# Side-chain substitutions in a minibinder against a PTS EIIB domain

The binder covers a surface formed by short helical stretches and neighbouring loops of a PTS EIIB type-3 domain-containing protein from Alicyclobacillaceae. This surface mixes nonpolar and aromatic side chains with polar groups and arginines. Every structure and effect described here is a computational prediction rather than a measurement.

Target sequence: MNRNIVLVCSFGLSTSLLVNSMETAAKEAGAQVRIRAIGSNEVPDVVDETDVFLIAPQVRYLLNGIAAHGLPAGVIEGRAYALADGRAALHQALSLLEQGV

Starting binder sequence: SSETAEKIIKNLAGFLKDVYNDPNYTFSEDDIVDQFKDFGLDLDVDDDDDDIDDEEKKKKFFDKMDPLVKKTVKEKYS

This is the structural model for those sequences.
Amino acid sequence: MNRNIVLVCSFGLSTSLLVNSMETAAKEAGAQVRIRAIGSNEVPDVVDETDVFLIAPQVRYLLNGIAAHGLPAGVIEGRAYALADGRAALHQALSLLEQGV
Amino acid sequence: SSETAEKIIKNLAGFLKDVYNDPNYTFSEDDIVDQFKDFGLDLDVDDDDDDIDDEEKKKKFFDKMDPLVKKTVKEKYS
């Protein structure tokens, strides 16, 4: 069963590159995940279908509000965001899922 | 590498555009500089004139950021 990883961003050009890099990393690792990016105003619409939130640095001020839904959430590690490092971001998402954070 | 530098420049230009255009983001030069430290960059931002209004301060800050980020990334990753 696929786990749904949702990236929360504003309008960043780098978000699609990171999603693509994460999808490639997931294929390489055999991880059963679905990865998508949404705008911050869409969070309420997807809570029921989300397993973990990754939050882009430009909207890191949303972390407490998103985490209040009771799902694992974390701000994308800054170097991973800058480099569009899909392996690092995927590892972060999977770690959050394992710890329930 | 030059390819890595260009990727980072593009991603961080997108970050700046998103922050500048987000009506819910409370503008803070210190917060933005701190986020670039998390990206692995120490930016040498010139002090602004404190006697100008907040909108002008924001515009001046963001106008100098793209070339400063480009220079800093190229120095680190070229």
């Amino acid at each position: 069963m696929n786990r749904n990883i949702v990236l929360v961003c504003s309008f960043g050009l780098s978000t699609s590159l990171l999603v693509n890099s994460m999808e490639t990393a997931a294929k390489e690792a055999g991880a059963q995940v679905r990865i998508r990016a949404i705008g911050s105003n869409e969070v309420p619409d997807v809570v029921d279908e989300t397993d973990v939130f990754l939050i882009a640095p430009q909207v890191r001020y949303l972390l407490n509000g998103i985490a209040a839904h009771g799902l694992p959430a974390g701000v994308i590690e800054g170097r991973a965001y800058a480099l569009a490092d899909g392996r690092a971001a995927l590892h972060q998402a999977l770690s959050l899922l394992e710890q329930g954070v | 590498s030059s390819e890595t530098a260009e990727k980072i420049i593009k991603n961080l230009a997108g970050f700046l555009k998103d922050v500048y255009n987000d009506p819910n983001y409370t503008f803070s030069e210190d917060d933005i500089v701190d986020q670039f430290k998390d990206f692995g960059l120490d930016l040498d931002v010139d002090d602004d004139d404190d006697d100008i209004d907040d909108e002008e301060k924001k515009k001046k800050f963001f106008d100098k950021m793209d070339p400063l980020v480009k220079k800093t990334v190229k120095e680190k990753y070229s």

The 78-residue binder meets the target mainly through helix 1, helix 2 and the loop between them. Each variant is built on the running best, initially the starting design, and compared with it.

## The two helices at the centre of the interface

The first variant is F15M/D38A. Binder Phe15, in helix 1, rests on target Pro57, Gln58 and Tyr81, while binder Asp38, in helix 2, forms a salt bridge with target Arg60 and a backbone-to-backbone hydrogen bond with Arg79. The variant ranks far worse and yields no reliable binding arrangement. It removes an aromatic ring and a charge together, so their contributions cannot be separated.

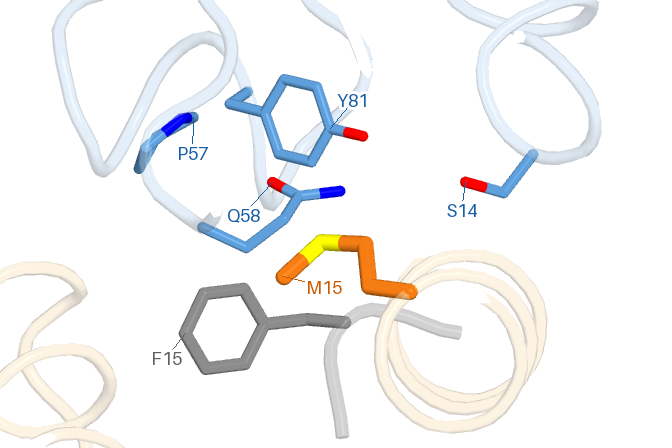
F15M beside target Ser14, Pro57, Gln58 and Tyr81, with the old side chain in gray, the new one in orange and target residues in blue. Each close-up shows one of several predicted models, with close polar atoms joined by dashes; only those that persist from model to model count as bonds in the text.

In N11L/F39W, helix 1 gives up Asn11, which touches target Ser14 and hydrogen-bonds to the backbone of Ala82. Helix 2 gives up Phe39, which lies against target Pro57, Gly78, Tyr81 and Ala82. The pair is predicted to destabilize the complex greatly, leaving the binder's placement uncertain. Leucine's side chain cannot form hydrogen bonds, and tryptophan may be too large for its site.

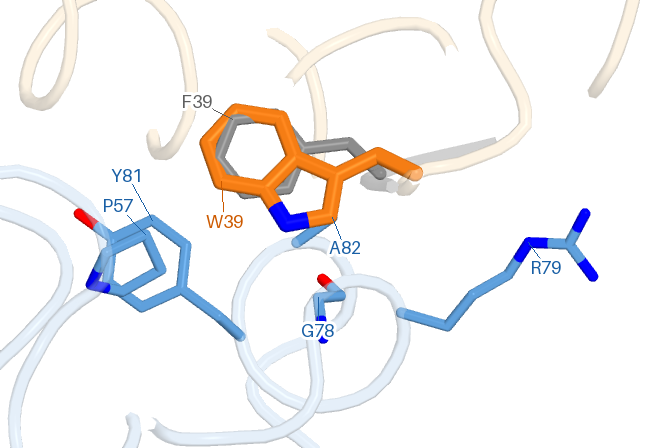
F39W laid onto the earlier design's pose, near target Pro57, Gly78, Arg79, Tyr81 and Ala82.

K7R/F39I replaces the same phenylalanine along with binder Lys7, a helix 1 residue that leans on target Leu83 and hydrogen-bonds to its backbone. This variant ranks much lower, without a dependable model of the complex. Isoleucine branches close to the backbone and may fit poorly where the ring lay, although the arginine could also be responsible.

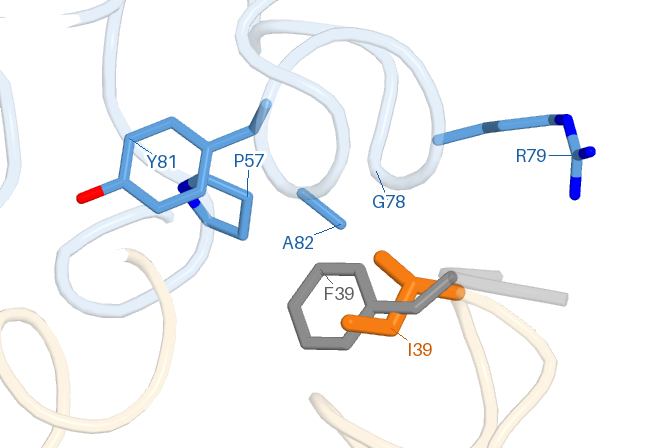
F39I with target Pro57, Gly78, Arg79, Tyr81 and Ala82.

T4F/Q35H alters binder Thr4, which only grazes target Leu83 from helix 1, and binder Gln35, which lies along target Arg60 from helix 2. It is predicted to diminish binding sharply, and no convincing arrangement emerges. Both substitutions introduce rings that might crowd their surroundings, but neither is tested alone.

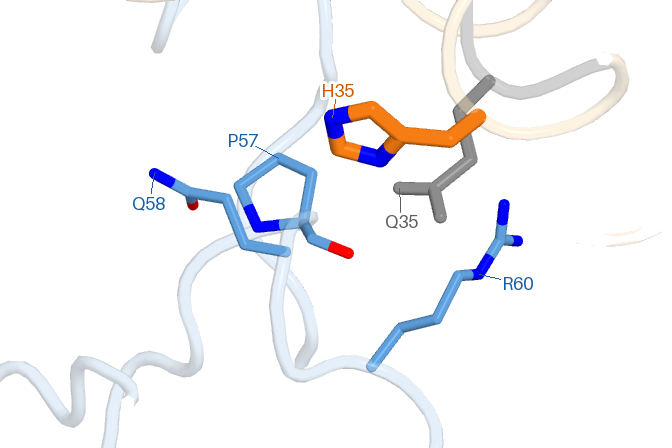
Q35H next to target Pro57, Gln58 and Arg60.

The single substitution D18E lengthens a helix 1 side chain by one methylene. Binder Asp18 contacts target Ser10 and Gln58 and hydrogen-bonds to the latter. The variant ranks far worse, and its position on the target is unresolved. Since the charge is unchanged, reach probably matters here: glutamate may carry the carboxylate past its partners.

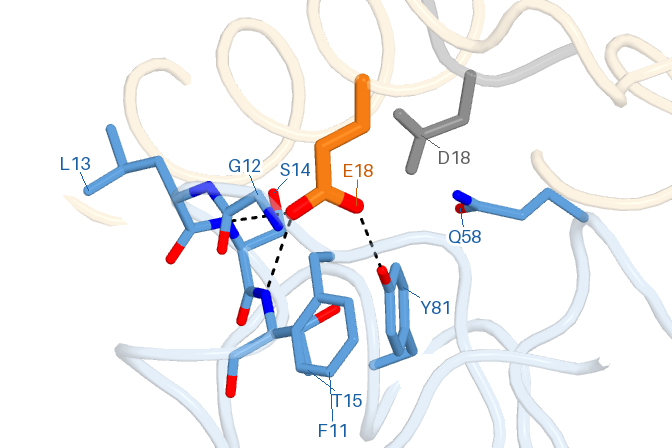
D18E among target Phe11, Gly12, Leu13, Ser14, Thr15, Gln58 and Tyr81.

D38T changes only binder Asp38, the partner of target Arg60 and of the Arg79 backbone. A large destabilization of the complex is predicted, with no trustworthy placement of the binder. Threonine is uncharged and branched, and may lack the combination of shape and charge that seats this part of helix 2 beside the two arginines.

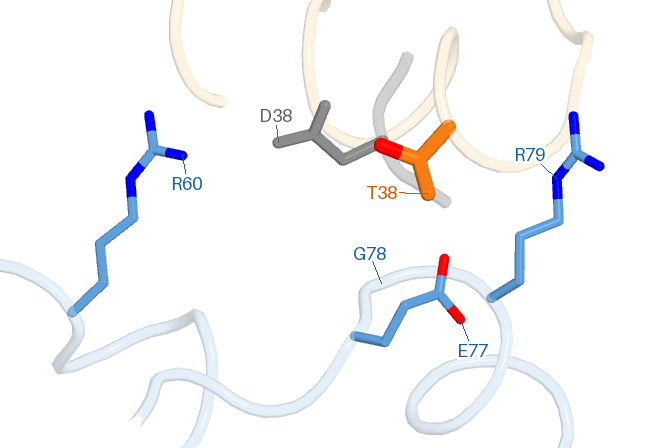
D38T superimposed on the earlier design's pose, with target Arg60, Glu77, Gly78 and Arg79.

## Helix 1 along Leu83, Tyr81 and Gln58

K7I exchanges binder Lys7, with its contact and backbone hydrogen bond to target Leu83, for a branched hydrocarbon. The variant ranks better and becomes the running best. Ile7 still rests on Leu83 without the hydrogen bond, which suggests that a nonpolar partner suits this leucine. Elsewhere, binder Asn11 gains hydrogen bonds to target Tyr81, and binder Asp18 gains one to target Ser14. Binder Asp31 and Asp38 both lose their salt bridges to target Arg60, so a better rank does not require those bridges.

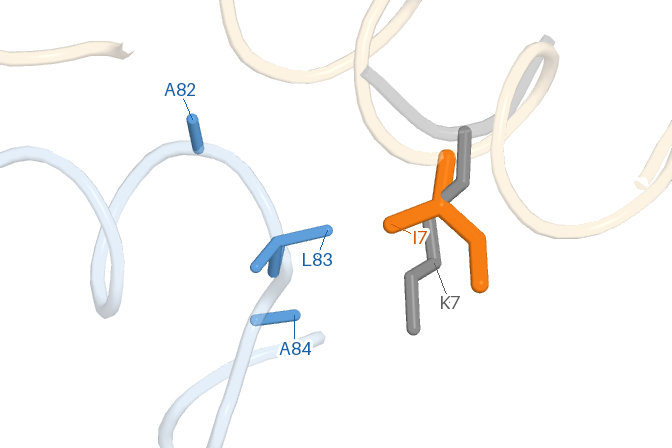
K7I alongside target Ala82, Leu83 and Ala84.

F15Y/Q35N adds a hydroxyl to the binder ring that covers target Pro57, Gln58 and Tyr81, and shortens binder Gln35, which now both touches and hydrogen-bonds to target Arg60. The rank is essentially unchanged, and the K7I design remains the running best. Tyr15 keeps all three neighbours, Asn35 keeps the hydrogen bond, and binder Asp38 regains its salt bridge. Preserving the ring and the amide appears sufficient, though opposing effects could cancel.

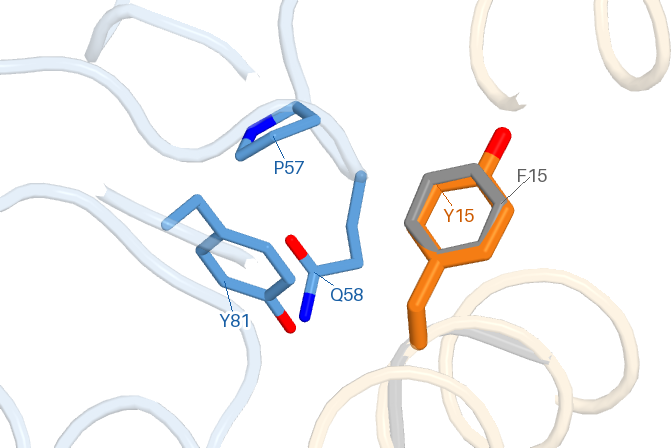
F15Y against target Pro57, Gln58 and Tyr81.

F15M/V19T replaces that same ring and binder Val19, which sits one helical turn away against target Gln58. The variant ranks lower. Met15 reaches Gln58 and Tyr81 but no longer Pro57, and Thr19 makes only marginal contact with Gln58. Binder Asp18 also loses its hydrogen bond to Gln58. Looser packing around this target residue is a plausible cause, and the return of both Arg60 salt bridges does not compensate.

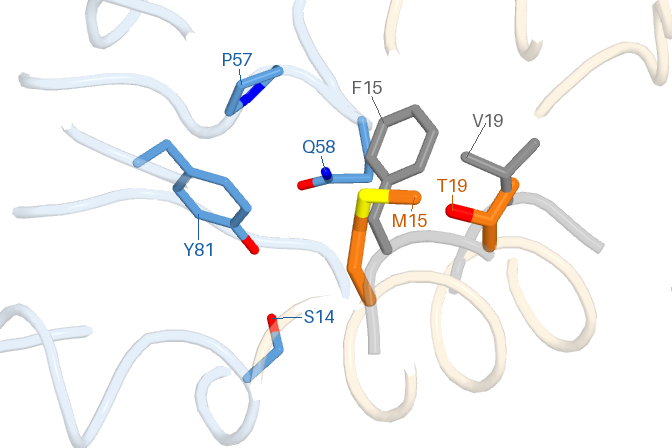
F15M and V19T with target Ser14, Pro57, Gln58 and Tyr81.

I8W/N24M changes binder Ile8, which meets target Ala82 and Leu83 from helix 1, and binder Asn24, a loop residue touching target Tyr61. The substitutions are predicted to diminish binding severely, and the binder finds no well-defined position. Tryptophan may be too bulky so close to the target helix, but the loop substitution cannot be excluded as the cause.

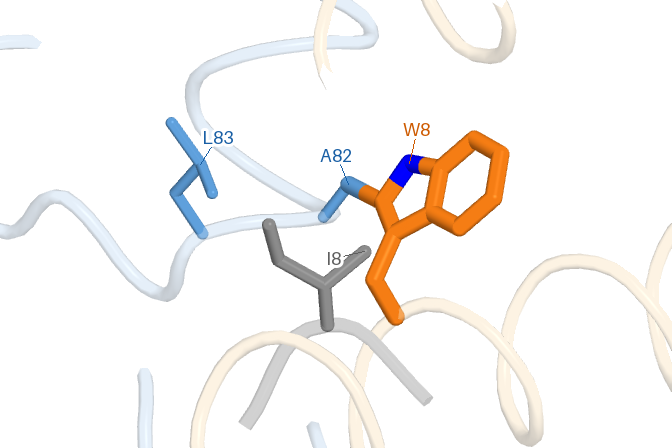
I8W beside target Ala82 and Leu83.

## The Gly78–Leu83 helix and its surroundings

In L12Y/D38E, binder Leu12 of helix 1 starts out against target Tyr81 and Ala82, and binder Asp38 starts with only its backbone hydrogen bond to target Arg79. This variant ranks far lower. Tyr12 touches Ala82 alone, while Glu38 forms a salt bridge with Arg60 but loses the backbone bond. Binder Ile8 also parts from target Ala82, and binder Phe15 from Tyr81. The larger side chains may hold the binder away from the target helix, a cost that the salt bridge does not offset.

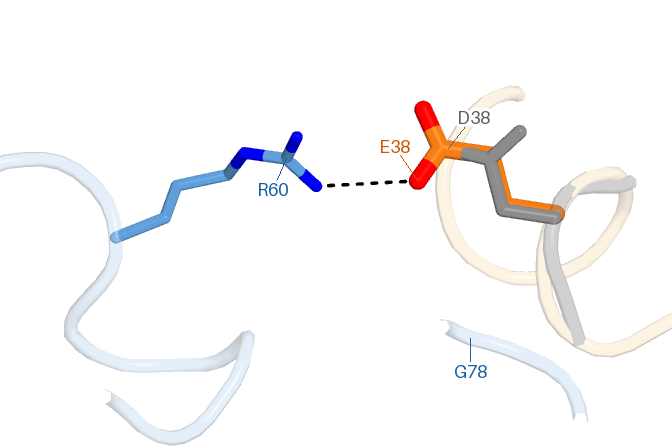
D38E near target Arg60 and Gly78.

G14Y/F39L places a ring at binder Gly14, a helix 1 position that hardly reaches target Gln58, and removes one at binder Phe39, over target Pro57, Gly78, Tyr81 and Ala82. The complex is predicted to be strongly destabilized. Tyr14 finds target Ser14, but Leu39 misses Ala82, and binder Leu12 loses both Tyr81 and Ala82. Either substitution could account for this thinner coverage of the target helix.

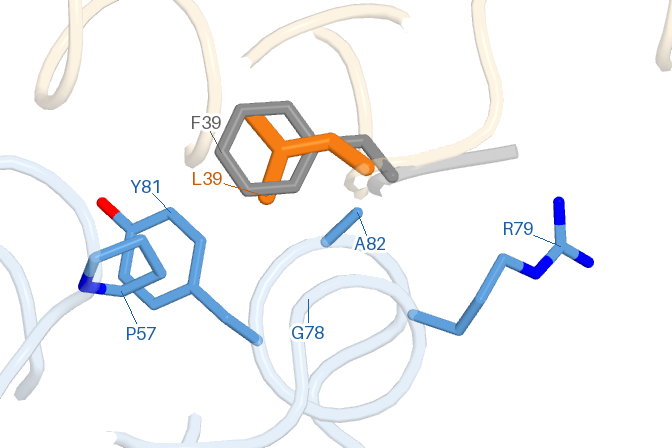
F39L with target Pro57, Gly78, Arg79, Tyr81 and Ala82.

N11Y/V19T replaces binder Asn11, now hydrogen-bonded to the backbone of target Tyr81 and Ala82, together with binder Val19 at target Gln58. It ranks much worse and gives no credible arrangement. The earlier variant containing V19T kept a defined interface, so suspicion falls mainly on the tyrosine, which is unlikely to reproduce the bonds of a compact amide. The substitution is not isolated, however.

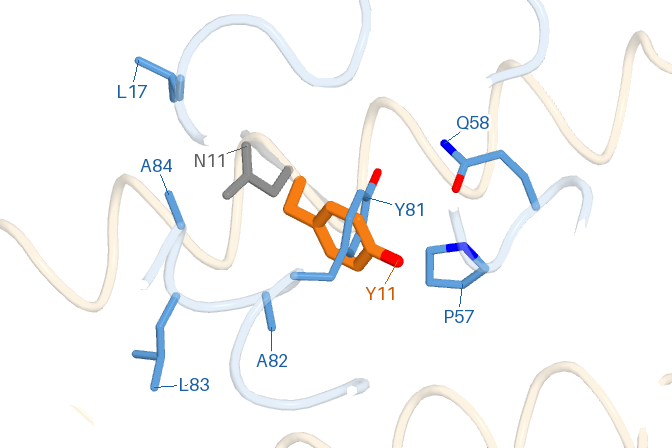
N11Y laid onto the earlier design's pose, with target Leu17, Pro57, Gln58, Tyr81, Ala82, Leu83 and Ala84.

## The connecting loop and the flanking helices

Y25A trims binder Tyr25, a loop residue lying on target Gln58 and Tyr61, to a methyl group. This one substitution is predicted to diminish binding greatly. Ala25 scarcely reaches either residue, and the binder shifts. It picks up contacts with target Ser10 and Phe11, while binder Ile8 loses target Ala82 and binder Leu12 loses Tyr81. The ring therefore seems to help position the whole binder, including parts well away from the loop.

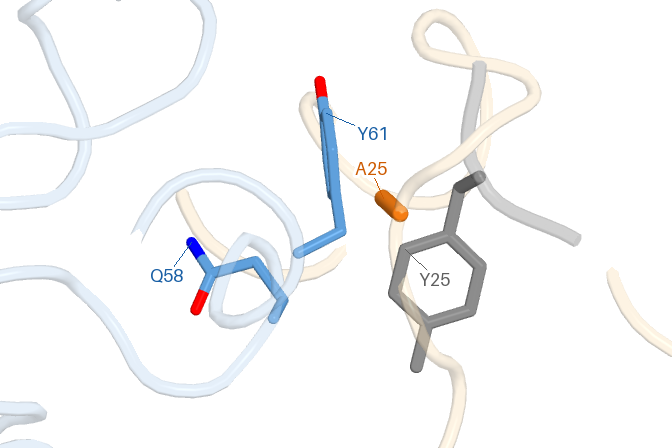
Y25A facing target Gln58 and Tyr61.

I8N/G40A puts an amide in place of binder Ile8, at target Ala82 and Leu83, and adds a methyl to binder Gly40, which follows helix 2 and just brushes target Arg79. The variant ranks far worse, with the binder's location left in doubt. Asparagine is a poor chemical match for two nonpolar neighbours, and alanine may disfavor a turn that glycine permits. Either could be decisive.

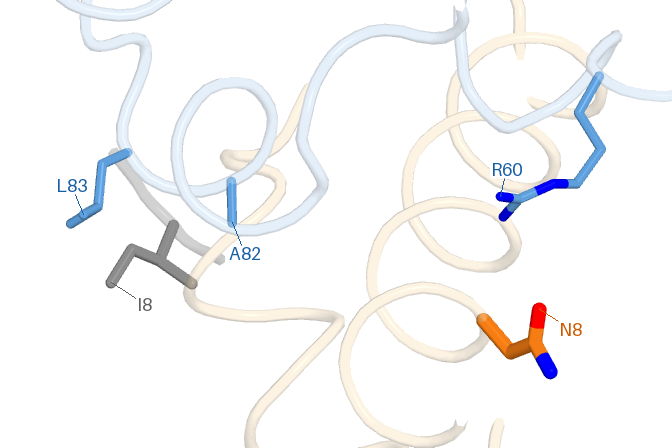
I8N superimposed on the earlier design's pose, with target Arg60, Ala82 and Leu83.

V19L/Q35E enlarges binder Val19 at target Gln58 and adds a charge at binder Gln35, the hydrogen-bond partner of target Arg60. A marked destabilization of the complex is predicted, and no reliable interface forms. Although glutamate might seem to complement arginine, it would sit between binder Asp31 and Asp38, where repulsion is possible. Leucine might equally crowd Gln58.

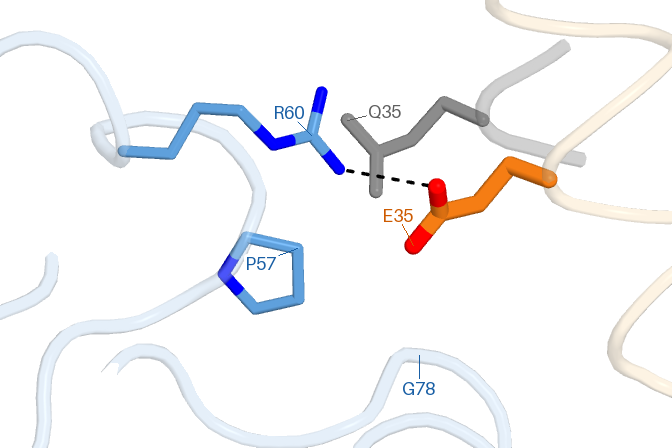
Q35E near target Pro57, Arg60 and Gly78.

## Contacts at Ala82 and Tyr61

I8V/F39M shortens binder Ile8, at target Ala82 and Leu83, and substitutes a flexible chain for binder Phe39, at target Pro57, Gly78, Tyr81 and Ala82. The variant ranks higher and takes over as the running best. Val8 retains both neighbours, and Met39 retains all but Pro57. Binder Asn11 now packs against target Tyr81 and Ala82, and binder Asn21 reaches target Phe11, although binder Leu12 loses Tyr81, Tyr25 loses Gln58 and Gln35 loses its hydrogen bond to Arg60. Slimmer nonpolar side chains may let the helices settle more closely, but the credit belongs to the pair.

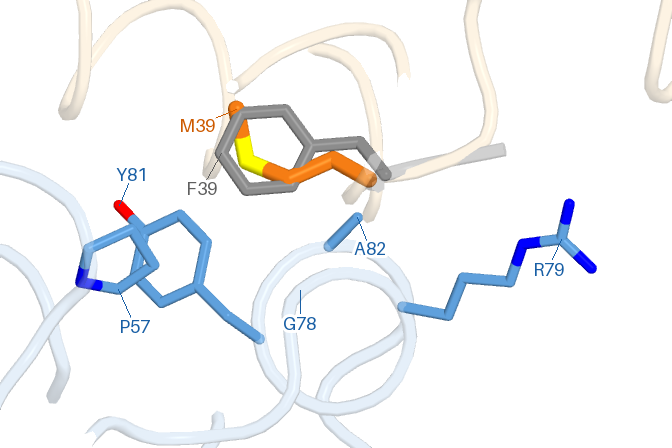
F39M with target Pro57, Gly78, Arg79, Tyr81 and Ala82.

M39E then replaces binder Met39, which lies on target Gly78, Tyr81 and Ala82, with a charged residue of similar length. The variant ranks far lower, and the complex has no dependable geometry. The likely reason is the cost of removing a carboxylate from water and setting it against a largely nonpolar patch.

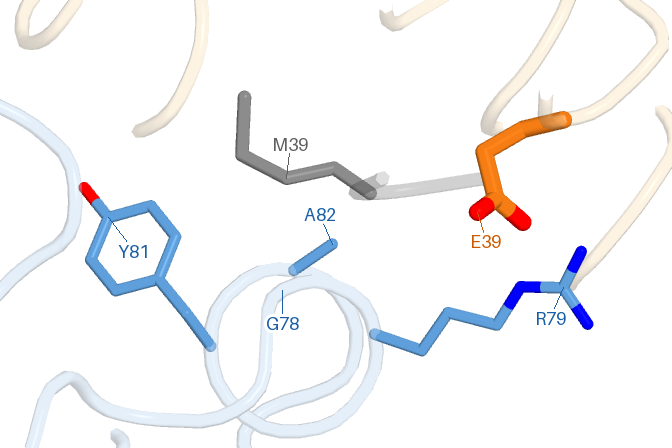
M39E laid onto the earlier design's pose, beside target Gly78, Arg79, Tyr81 and Ala82.

N21L/N24V replaces two binder asparagines: Asn21, which touches target Phe11 from the end of helix 1, and Asn24, which touches target Tyr61 from the loop. The pair is predicted to diminish binding substantially, and no secure placement results. The contacts do not explain this, since nonpolar side chains might be expected to suit aromatic neighbours. The asparagines may instead help shape the binder's turn.

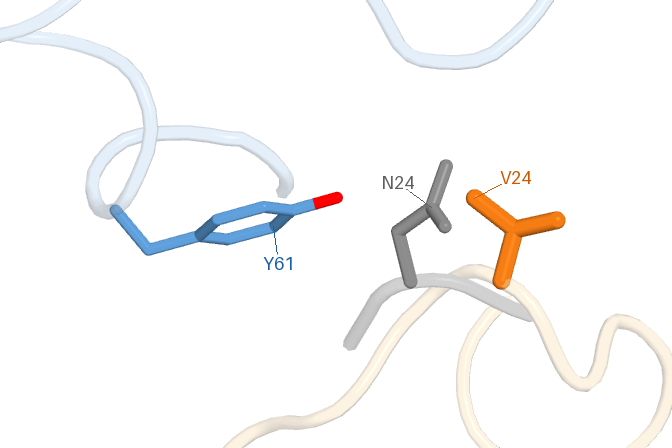
N24V superimposed on the earlier design's pose, next to target Tyr61.

## The interface as a whole

The best design overall carries K7I/I8V/F39M. It ranks far better than the starting design, and its interface is predicted with confidence.

Final binder sequence: SSETAEIVIKNLAGFLKDVYNDPNYTFSEDDIVDQFKDMGLDLDVDDDDDDIDDEEKKKKFFDKMDPLVKKTVKEKYS

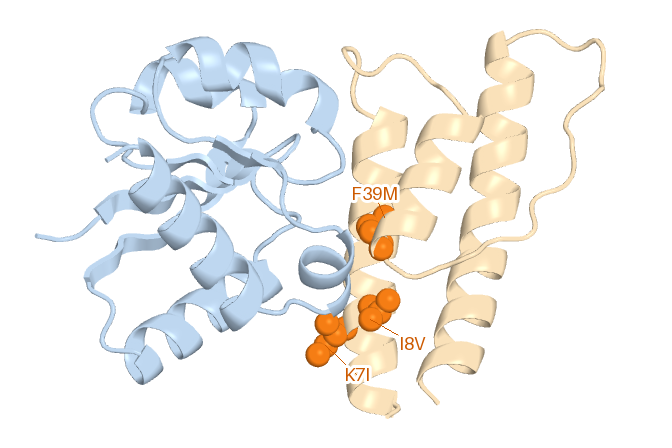
The final complex, with the target in pale blue, the binder in pale orange and the side chains that differ from the start as orange spheres.

The predictions favor a binder that covers the target's Gly78–Leu83 helix with nonpolar side chains of moderate size: isoleucine at binder position 7, valine at 8, leucine at 12 and methionine at 39. Among these, the small amide of binder Asn11 bonds to the backbone of target Tyr81 and Ala82. Variants with larger aromatics at 8, 11, 12 or 39 all rank far worse, although each contains a second substitution. A negative charge at 39 is disfavored on its own.

Across target Pro57, Gln58 and Tyr61, the predictions favor aromatic rings, with phenylalanine or tyrosine at binder position 15 and tyrosine at 25, supported by Val19. The polar positions appear to need a precise fit: aspartate rather than glutamate at binder position 18, and aspartate at 38, which retains the backbone bond to target Arg79. A neutral amide at 35 and the asparagines at 21 and 24 are also worth keeping, on less direct evidence. The final model includes salt bridges from binder Asp31 and Asp38 to target Arg60, but such bridges do not track the ranking, and the predictions give no support for pursuing them at the expense of close packing.